Side-chain swaps in an antibody Fv against a ficolin-2-like protein

The site on this eumetazoan ficolin-2-like protein posed a problem of mixed chemistry. Built largely from loops, it set charged groups, hydroxyls and backbone hydrogen-bonding groups among aromatic rings. A binder had to cover the rings while supplying partners for the polar groups it buried. All structures and changes in binding reported here were computed, and none was measured.

Target sequence: MVYPRDNLGGFLVFCDMDTDGGGWTVFQRRQDGTVDFYRGWADYKTGFPSNLNGEFWLGNDNLYRLAVQKVYRLRVDLEDVEGNTAYAAYDTFAISPESQNYKLHIGTYSGTAGDSLMLHDGKPFSTKDRDNDDRTYSCAQSHKGAWWYTSCHYSNLNGLYHLGTHGSFADGVIWYHWKGHNYSLKRTEMKIRPAP

Starting Fv: VH: QVQLLESGAVLARPGTSVKISCKASGFTDTGSWTHWVKQRPGQGLEWIGGNNPSNGKTMYDPKFQGRVTITADTSTSTVFMELSSLRSEDTAVYYCARFDPGGNLYWGQGTLVTVSS VL: DIQMTQSPSSLSASVGDRVTITCKASQDLIYLDSWYQQKPEKAPKSLIYYTSYLVDGVPSRFSGSGSGTDYTLTISSLQPEDFATYYCLQDSYRPLTFGGGTKVEIK

Predicted starting complex, target first:
């Protein structure tokens, strides 16, 4: 349970106390394909499901309330179907409020997975029912997810859980610079921690 | 059976206006742009503008700004392009084009507009 | 606006020849949206999407490849019905822009 300083009450979070010295608040997890991530704006706004022990999205409003309090850093942990792991880290992380469509703000990349998120820096969030992307058709509908789409993405961690190689273009759980547009990852976690 | 069906050929005088239609059928989405494209005889394609019904945005090429109006009737799945102050260089085939969610690009059959006195 | 530069502007070839057409974008694309074919007085016909995926019904002699700024359409064994003009098209950045075309003519 965390209580942001905005006096709007608290909400439950999942904490990773083991990775890289711990202290991470997890806001996204993929691991088994049991939760539907092809959802609309309302669900991404409030978060889903209520249980944080499996797959989930924390909620864009909740994520904004956390991230606005301090300077946060972002870590993305990835695992392929063979158990190989990689990560990406960004030395700052924030999103804008809903009035600016939860626009992504990230800092300098480091890590082993390659930088599949910097393309998305400064971009608003899109869902299947709210198209804020740069294309002349919906990236969310084309790639079956919800993300800070451009035209469309180098990452798609909220995509379909295809689990490994797939023939459909770029609609899986994707981190392009690690496994390309036609490989869907087995596990992901997106997490934030206050900067030192 | 995804298709784009345009209205029929038009013969027009200089200085008048023409309005052509593009009816979409078989598409599973409602938010893709409909693009309008001009092709003069023996020439390549030239983008005129487009409309996105999901967010209401319309964009025009500066060469056509002020003479072209693109509108949509979502109840009939039809997009219209009106070109005013017609000149002889407006004689061309006009195509509508639209992506589906899978990334395929579909073309209308073309509408010949002939501008002569 | 993104400039799409095609080469060559024309070529002469015989039935059975392998033909390669290139398209260069003025900046990186995530993928090339379309290669399309157009014959005189006919509507354009889409061949390839997502850089390399064939539109249903397009013969397997057509293939697409490329990344970044450089994209290629290949016809592995030219057929009589393939004599036409070929264009690339991008929609990674508004507005939609087109290559200048490559006219493939009979030798």
């Amino acid at each position: 349970m965390v209580y942001p300083r905005d006096n709007l009450g608290g909400f439950l979070v999942f904490c990773d106390m083991d990775t890289d010295g711990g202290g991470w608040t997890v806001f996204q997890r993929r691991q088994d394909g049991t939760v539907d991530f092809y959802r609309g704006w309302a669900d991404y706004k409030t978060g889903f499901p209520s249980n944080l022990n499996g797959e989930f999205w924390l909620g864009n409003d909740n994520l904004y309330r956390l991230a606005v309090q301090k300077v946060y850093r972002l870590r993305v942990d990835l695992e392929d179907v063979e158990g190989n792991t990689a990560y990406a880290a960004y030395d700052t992380f924030a999103i804008s409020p809903e009035s600016q469509n939860y626009k992504l703000h990230i800092g300098t990349y480091s890590g082993t997975a390659g930088d599949s998120l910097m393309l998305h820096d400064g971009k608003p969030f899109s869902t299947k029912d709210r198209d804020n992307d740069d294309r002349t058709y919906s990236c969310a509908q084309s790639h079956k997810g919800a993300w800070w789409y451009t035209s469309c993405h180098y990452s798609n961690l909220n995509g379909l859980y295809h689990l490994g190689t797939h023939g459909s273009f770029a609609d899986g759980v994707i981190w392009y610079h690690w496994k390309g547009h036609n490989y869907s990852l087995k596990r992901t976690e997106m997490k934030i921690r206050p900067a030192p | 059976q995804v298709q784009l069906l345009e209205s029929g050929a038009v013969l027009a005088r200089p200085g008048t206006s023409v309005k052509i239609s593009c009816k979409a059928s078989g598409f599973t989405d409602t938010g893709s742009w409909t693009h309008w494209v001009k092709q003069r005889p023996g020439q390549g394609l030239e983008w005129i503008g487009g409309n996105n019904p999901s967010n209401g945005k319309t964009m025009y090429d500066p060469k056509f700004q002020g003479r072209v109006t693109i509108t949509a009737d979502t109840s009939t799945s039809t997009v219209f392009m009106e070109l005013s102050s017609l000149r002889s260089e407006d004689t061309a085939v006009y195509y509508c084009a639209r992506f589906d969610p899978g990334g395929n690009l579909y073309w209308g059959q073309g509408t010949l507009v002939t501008v002569s006195s | 606006d993104i400039q799409m530069t095609q080469s060559p502007s024309s070529l002469s070839a015989s039935v059975g020849d392998r033909v390669t057409i290139t398209c260069k974008a003025s900046q990186d694309l995530i993928y090339l949206d379309s290669w399309y074919q157009q014959k005189p007085e006919k509507a354009p016909k889409s061949l390839i999407y997502y850089t390399s995926y064939l539109v249903d019904g397009v013969p397997s002699r057509f293939s697409g490849s490329g990344s970044g700024t450089d994209y290629t359409l290949t016809i592995s064994s030219l057929q009589p019905e393939d004599f036409a003009t070929y264009y690339c098209l991008q929609d990674s950045y508004r507005p939609l822009t087109f290559g200048g075309g490559t006219k493939v003519e009979i030798k």

Numbering runs sequentially along each chain, not by an antibody convention. In the starting model, heavy-chain W33 and H35 and light-chain D91 gripped target T136. Light-chain Y31, D33 and S92 surrounded target R135, while heavy-chain S32 and F99 lay against target Y137. Each design was made from, and compared with, the best so far, called the incumbent.

Design 1. Entry for the heavy-chain G103W variant. Predicted verdict: impaired binder. The glycine, in CDR-H3, had only grazed target Y137, and with tryptophan there the complex could not be modelled reliably. The indole may have been too bulky for the space, although no trustworthy structure showed a clash.

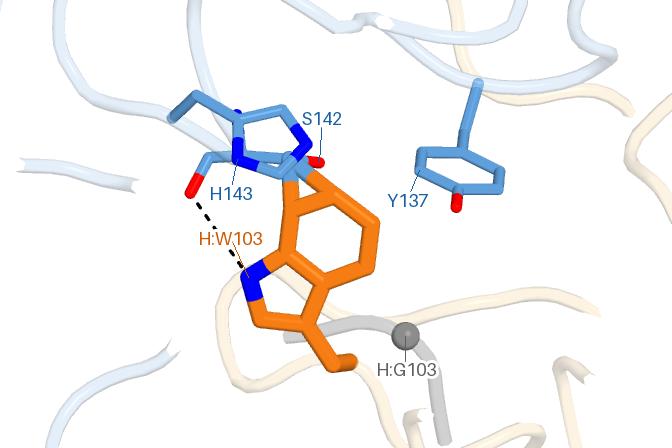
Heavy-chain G103W near target Y137, S142 and H143, with the old side chain in gray, the new one in orange and target residues in blue. Throughout, dashed lines are the polar contacts of just the one model drawn; the text follows the consensus of the predictions, so the two can differ.

Design 2. With heavy-chain H35Y and light-chain D33R/S92G in place, predicted binding was weaker than for the incumbent. H35 had hydrogen-bonded to target T136, D33 had formed a salt bridge with target R135, and S92 had hydrogen-bonded to target R135 and S151. The variant's placement was uncertain. Putting an arginine opposite R135 plausibly turned attraction into repulsion, but the swaps could not be judged separately here.

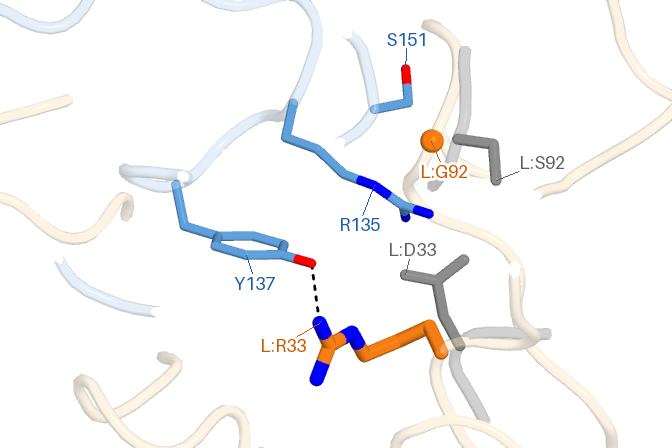
Light-chain D33R/S92G with target R135, Y137 and S151.

Design 3. Light-chain Y53W binding outlook: likely negative. This CDR-L2 tyrosine had rested against target F169 and hydrogen-bonded to target N182 and the G167 backbone. No dependable arrangement emerged with tryptophan. It kept an aromatic face but enlarged the ring and dropped the hydroxyl, suggesting that aromatic character alone was insufficient.

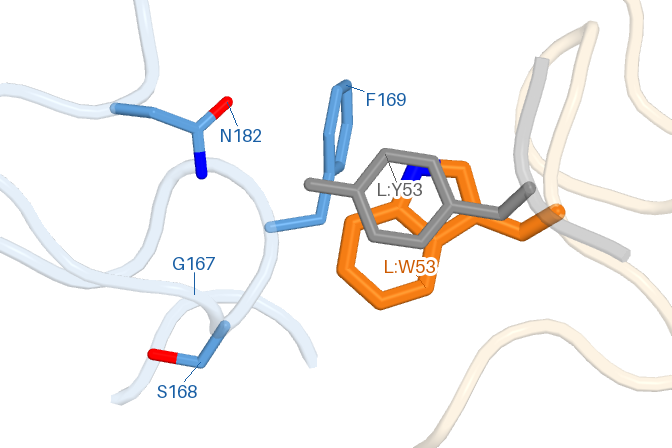
Light-chain Y53W with target G167, S168, F169 and N182.

Design 4. Should light-chain D91W be adopted, the target was expected to be held more weakly. In CDR-L3, D91 had hydrogen-bonded to both the side chain and backbone of target T136, and through its own backbone to target R135. The variant's binding mode was unresolved. A large indole was probably a poor substitute for a compact hydrogen-bond acceptor in this close polar network.

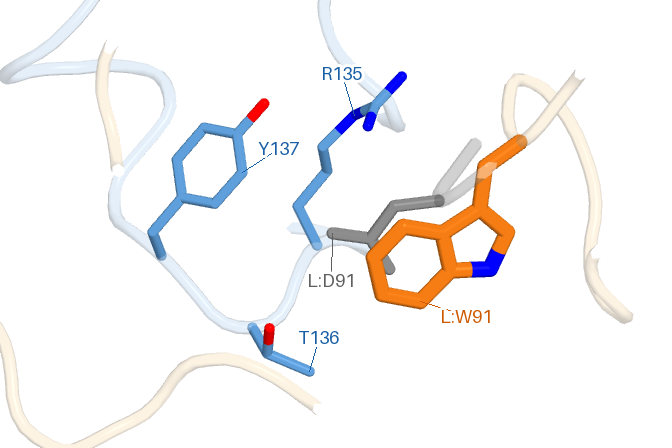
Light-chain D91W with target R135, T136 and Y137.

Design 5. The entry for heavy-chain H35Y alone carried a predicted verdict of impaired binder. The histidine's hydrogen bond and close fit to target T136 gave way to a complex too uncertain to interpret. Tyrosine can also hydrogen-bond, but its longer reach may have misplaced the polar group. This swap was thus unfavorable even without its companions from design 2.

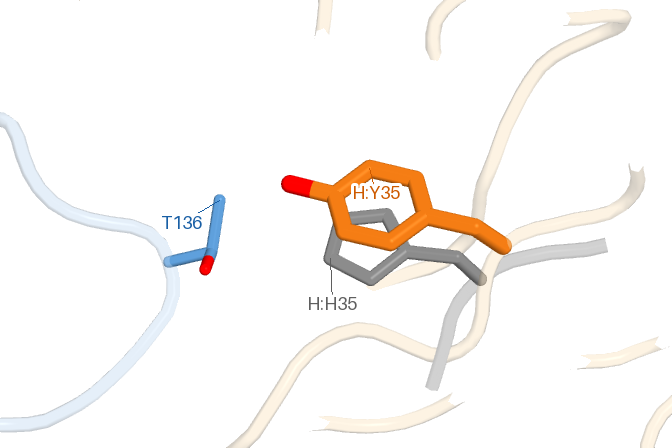
Heavy-chain H35Y beside target T136.

Design 6. With heavy-chain S32D in place, modelled binding was weaker than for the incumbent. The CDR-H1 serine had nestled against target Y137, whereas the aspartate variant found no reliable placement. One possible cost was stripping water from a carboxylate without giving it a suitable partner.

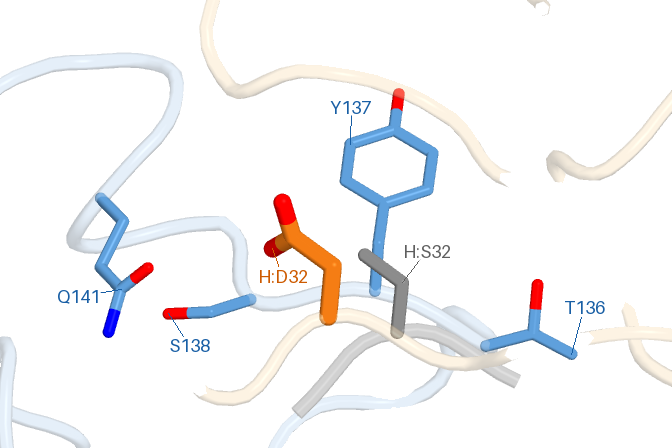
Heavy-chain S32D with target T136, Y137, S138 and Q141.

Design 7. The binding outlook for heavy-chain G31K/G103Q with light-chain Y53K was likely negative. G31 had brushed target D131 and G103 had brushed target Y137, while Y53 had engaged target G167, F169 and N182. The new complex was poorly defined. Losing the tyrosine was a reasonable suspect given design 3, but either glycine swap could have contributed.

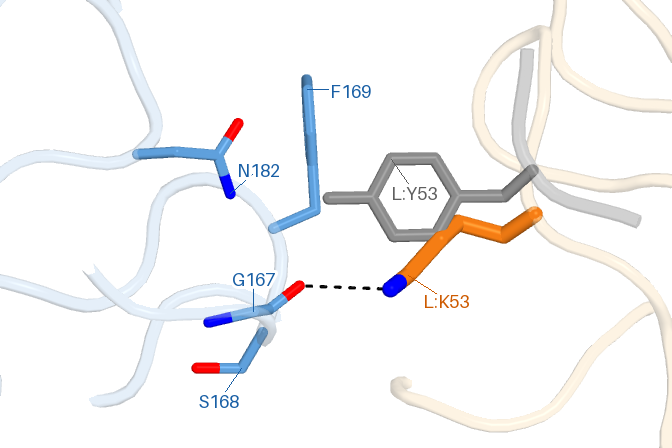
Light-chain Y53K with target G167, S168, F169 and N182.

Design 8. With heavy-chain G103D adopted, the target was predicted to be held far more tightly. Where glycine had made only glancing contact, aspartate lay against target Y137 and hydrogen-bonded to it. Set beside design 1, this suggested room for a short polar side chain but not a bulky ring. This design became the incumbent.

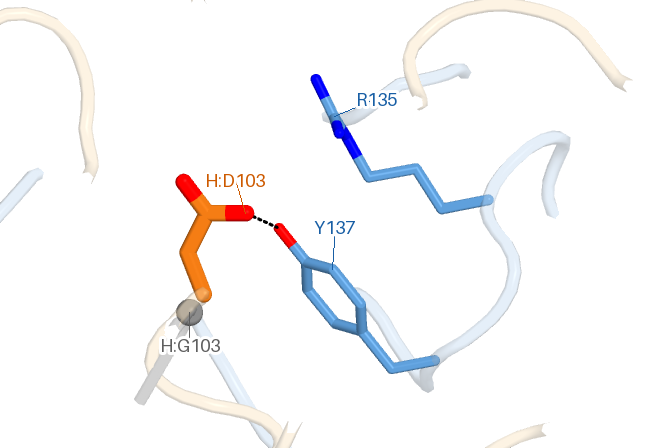
Heavy-chain G103D with target R135 and Y137.

Design 9. Entry for the heavy-chain G31N variant. Predicted verdict: impaired binder. Asparagine reached target D131, where glycine had no steady contact, and heavy-chain D29 and light-chain R94 gained hydrogen bonds to the target backbone. However, heavy-chain D103 lost its hold on target Y137, and heavy-chain P101 lost its backbone hydrogen bond to target S142. The CDR-H3 losses apparently outweighed the gains, and the incumbent stayed.

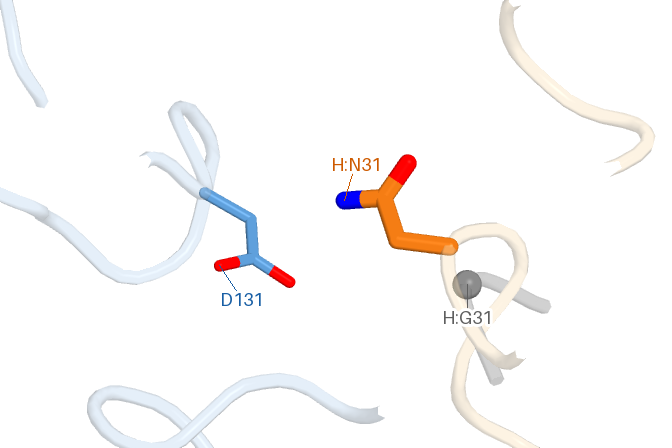
Heavy-chain G31N beside target D131.

Design 10. With heavy-chain G31N and light-chain Y93S/R94L in place, predicted binding was stronger than for the incumbent. N31 only skimmed target D131 and T136, and neither Y93 nor S93 engaged the target steadily. L94 kept the arginine's contact with target T136 but gave up its hydrogen bond to the R135 backbone. Heavy-chain D103 switched its hydrogen bond from target Y137 to S142, which heavy-chain P101 released. New hydrogen bonds joined heavy-chain D29 to the target S138 backbone and light-chain D28 to target Y154.

Since G31N alone had fared worse, the light-chain pair seemed to matter, perhaps by removing a positive charge near target R135. Their separate contributions remained unknown, and all three swaps were carried forward.

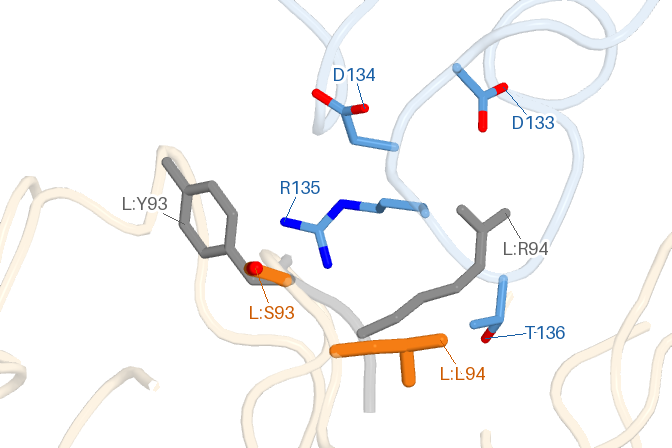
Light-chain Y93S/R94L with target D133, D134, R135 and T136.

Design 11. Heavy-chain D29N binding outlook: likely negative. The aspartate's hydrogen bond to the target S138 backbone was replaced by faint contacts with Y137, S138 and Q141. Light-chain D28 also lost its close fit against target Y154. A neutral amide accepts hydrogen bonds less strongly than a carboxylate, which may explain the local loss.

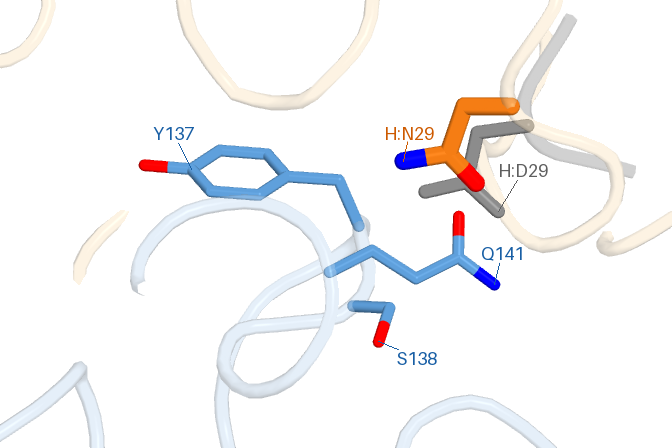
Heavy-chain D29N with target Y137, S138 and Q141.

Design 12. Should heavy-chain N104I be adopted, the target was expected to be held far more weakly. Neither residue had steady target contact. Heavy-chain D29 and S32 gained contacts, but heavy-chain D103 lost its hydrogen bond to target S142 and light-chain D28 disengaged from target Y154. The effect was presumably indirect, with branched, nonpolar isoleucine perhaps reshaping CDR-H3.

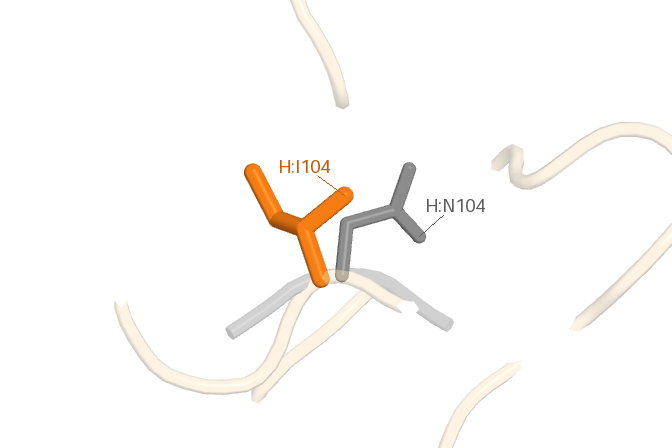
Heavy-chain N104I, with no target residue close enough to be drawn.

Design 13. The entry for heavy-chain F99S carried a predicted verdict of impaired binder. Phenylalanine had pressed against target Y137, which serine scarcely reached. Heavy-chain P101 and G102 gained contacts around target Q141 and S142, but heavy-chain D103 lost Y137 and S142, and heavy-chain D29 lost S138. The ring probably both covered Y137 and supported the surrounding loop.

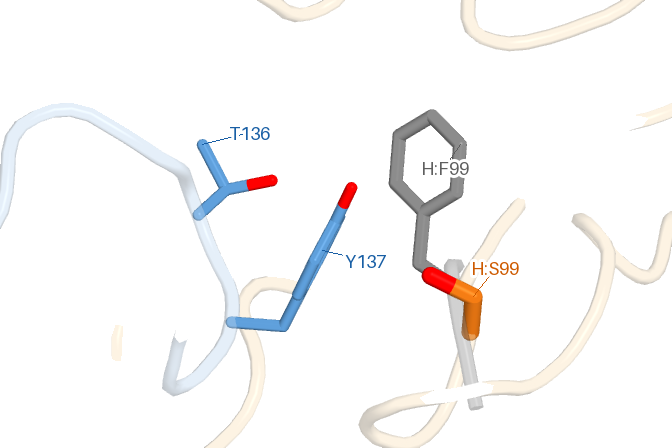
Heavy-chain F99S with target T136 and Y137.

Design 14. With heavy-chain G102N in place, modelled binding was stronger than for the incumbent. Glycine had made no steady contact, and asparagine only brushed target S142. Heavy-chain D103 moved its hydrogen bond from target S142 back to Y137, heavy-chain P101 regained its backbone bond to S142, and heavy-chain S32 settled against Y137. Heavy-chain D29 lost its bond to target S138. Asparagine may have favored a better-fitting CDR-H3 conformation, and the swap was kept.

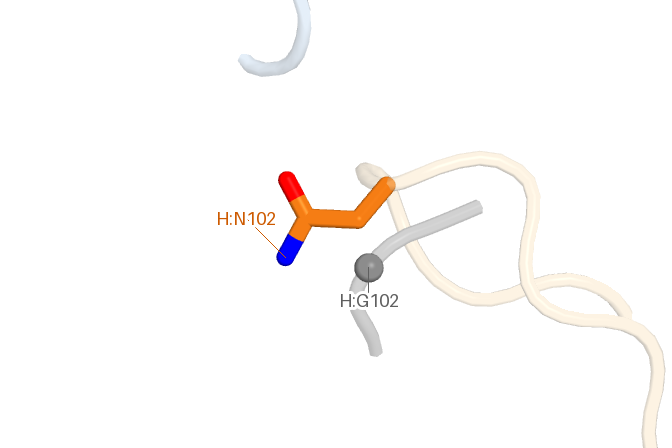
Heavy-chain G102N, with no target residue close enough to be drawn.

Design 14 was the best overall, carrying heavy-chain G31N/G102N/G103D and light-chain Y93S/R94L. It was predicted to bind far better than the starting Fv, and its interface was modelled with confidence.

Final Fv: VH: QVQLLESGAVLARPGTSVKISCKASGFTDTNSWTHWVKQRPGQGLEWIGGNNPSNGKTMYDPKFQGRVTITADTSTSTVFMELSSLRSEDTAVYYCARFDPNDNLYWGQGTLVTVSS VL: DIQMTQSPSSLSASVGDRVTITCKASQDLIYLDSWYQQKPEKAPKSLIYYTSYLVDGVPSRFSGSGSGTDYTLTISSLQPEDFATYYCLQDSSLPLTFGGGTKVEIK

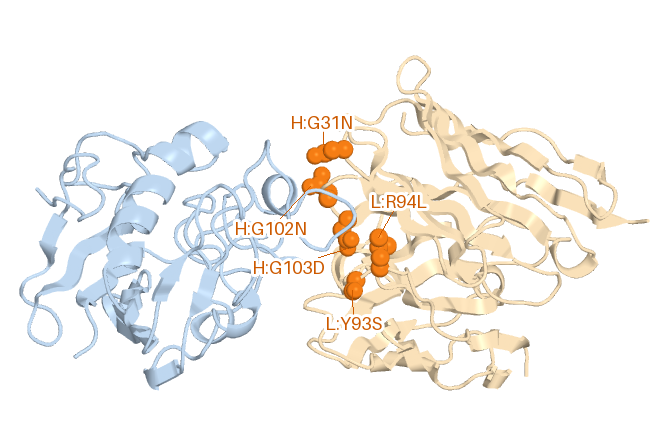
The final complex, with the target in pale blue, the binder in pale orange and side chains that differ from the start as orange spheres.

The predictions favored a close polar fit around target R135 and T136, with aromatic cover for target Y137 and F169. At T136 that meant keeping heavy-chain H35 and light-chain D91, and at R135 the model retained an acidic partner in light-chain D33. Y137 was best served by an aromatic ring at heavy-chain 99, a small neutral residue at 32 and a short carboxylate at 103. Light-chain Y53 supplied both a ring for F169 and hydrogen bonds nearby. Heavy-chain W33 and light-chain I30, Y31 and Y50 also carried the interface but were never varied.

Away from the main contacts, the predictions preferred asparagine at heavy-chain 102 and 104 and aspartate at heavy-chain 29, and favored heavy-chain N31 only alongside light-chain S93/L94. They disfavored larger aromatics at heavy-chain 35 and 103 or light-chain 53 and 91, a carboxylate at heavy-chain 32, loss of the ring at heavy-chain 99, and isoleucine at heavy-chain 104.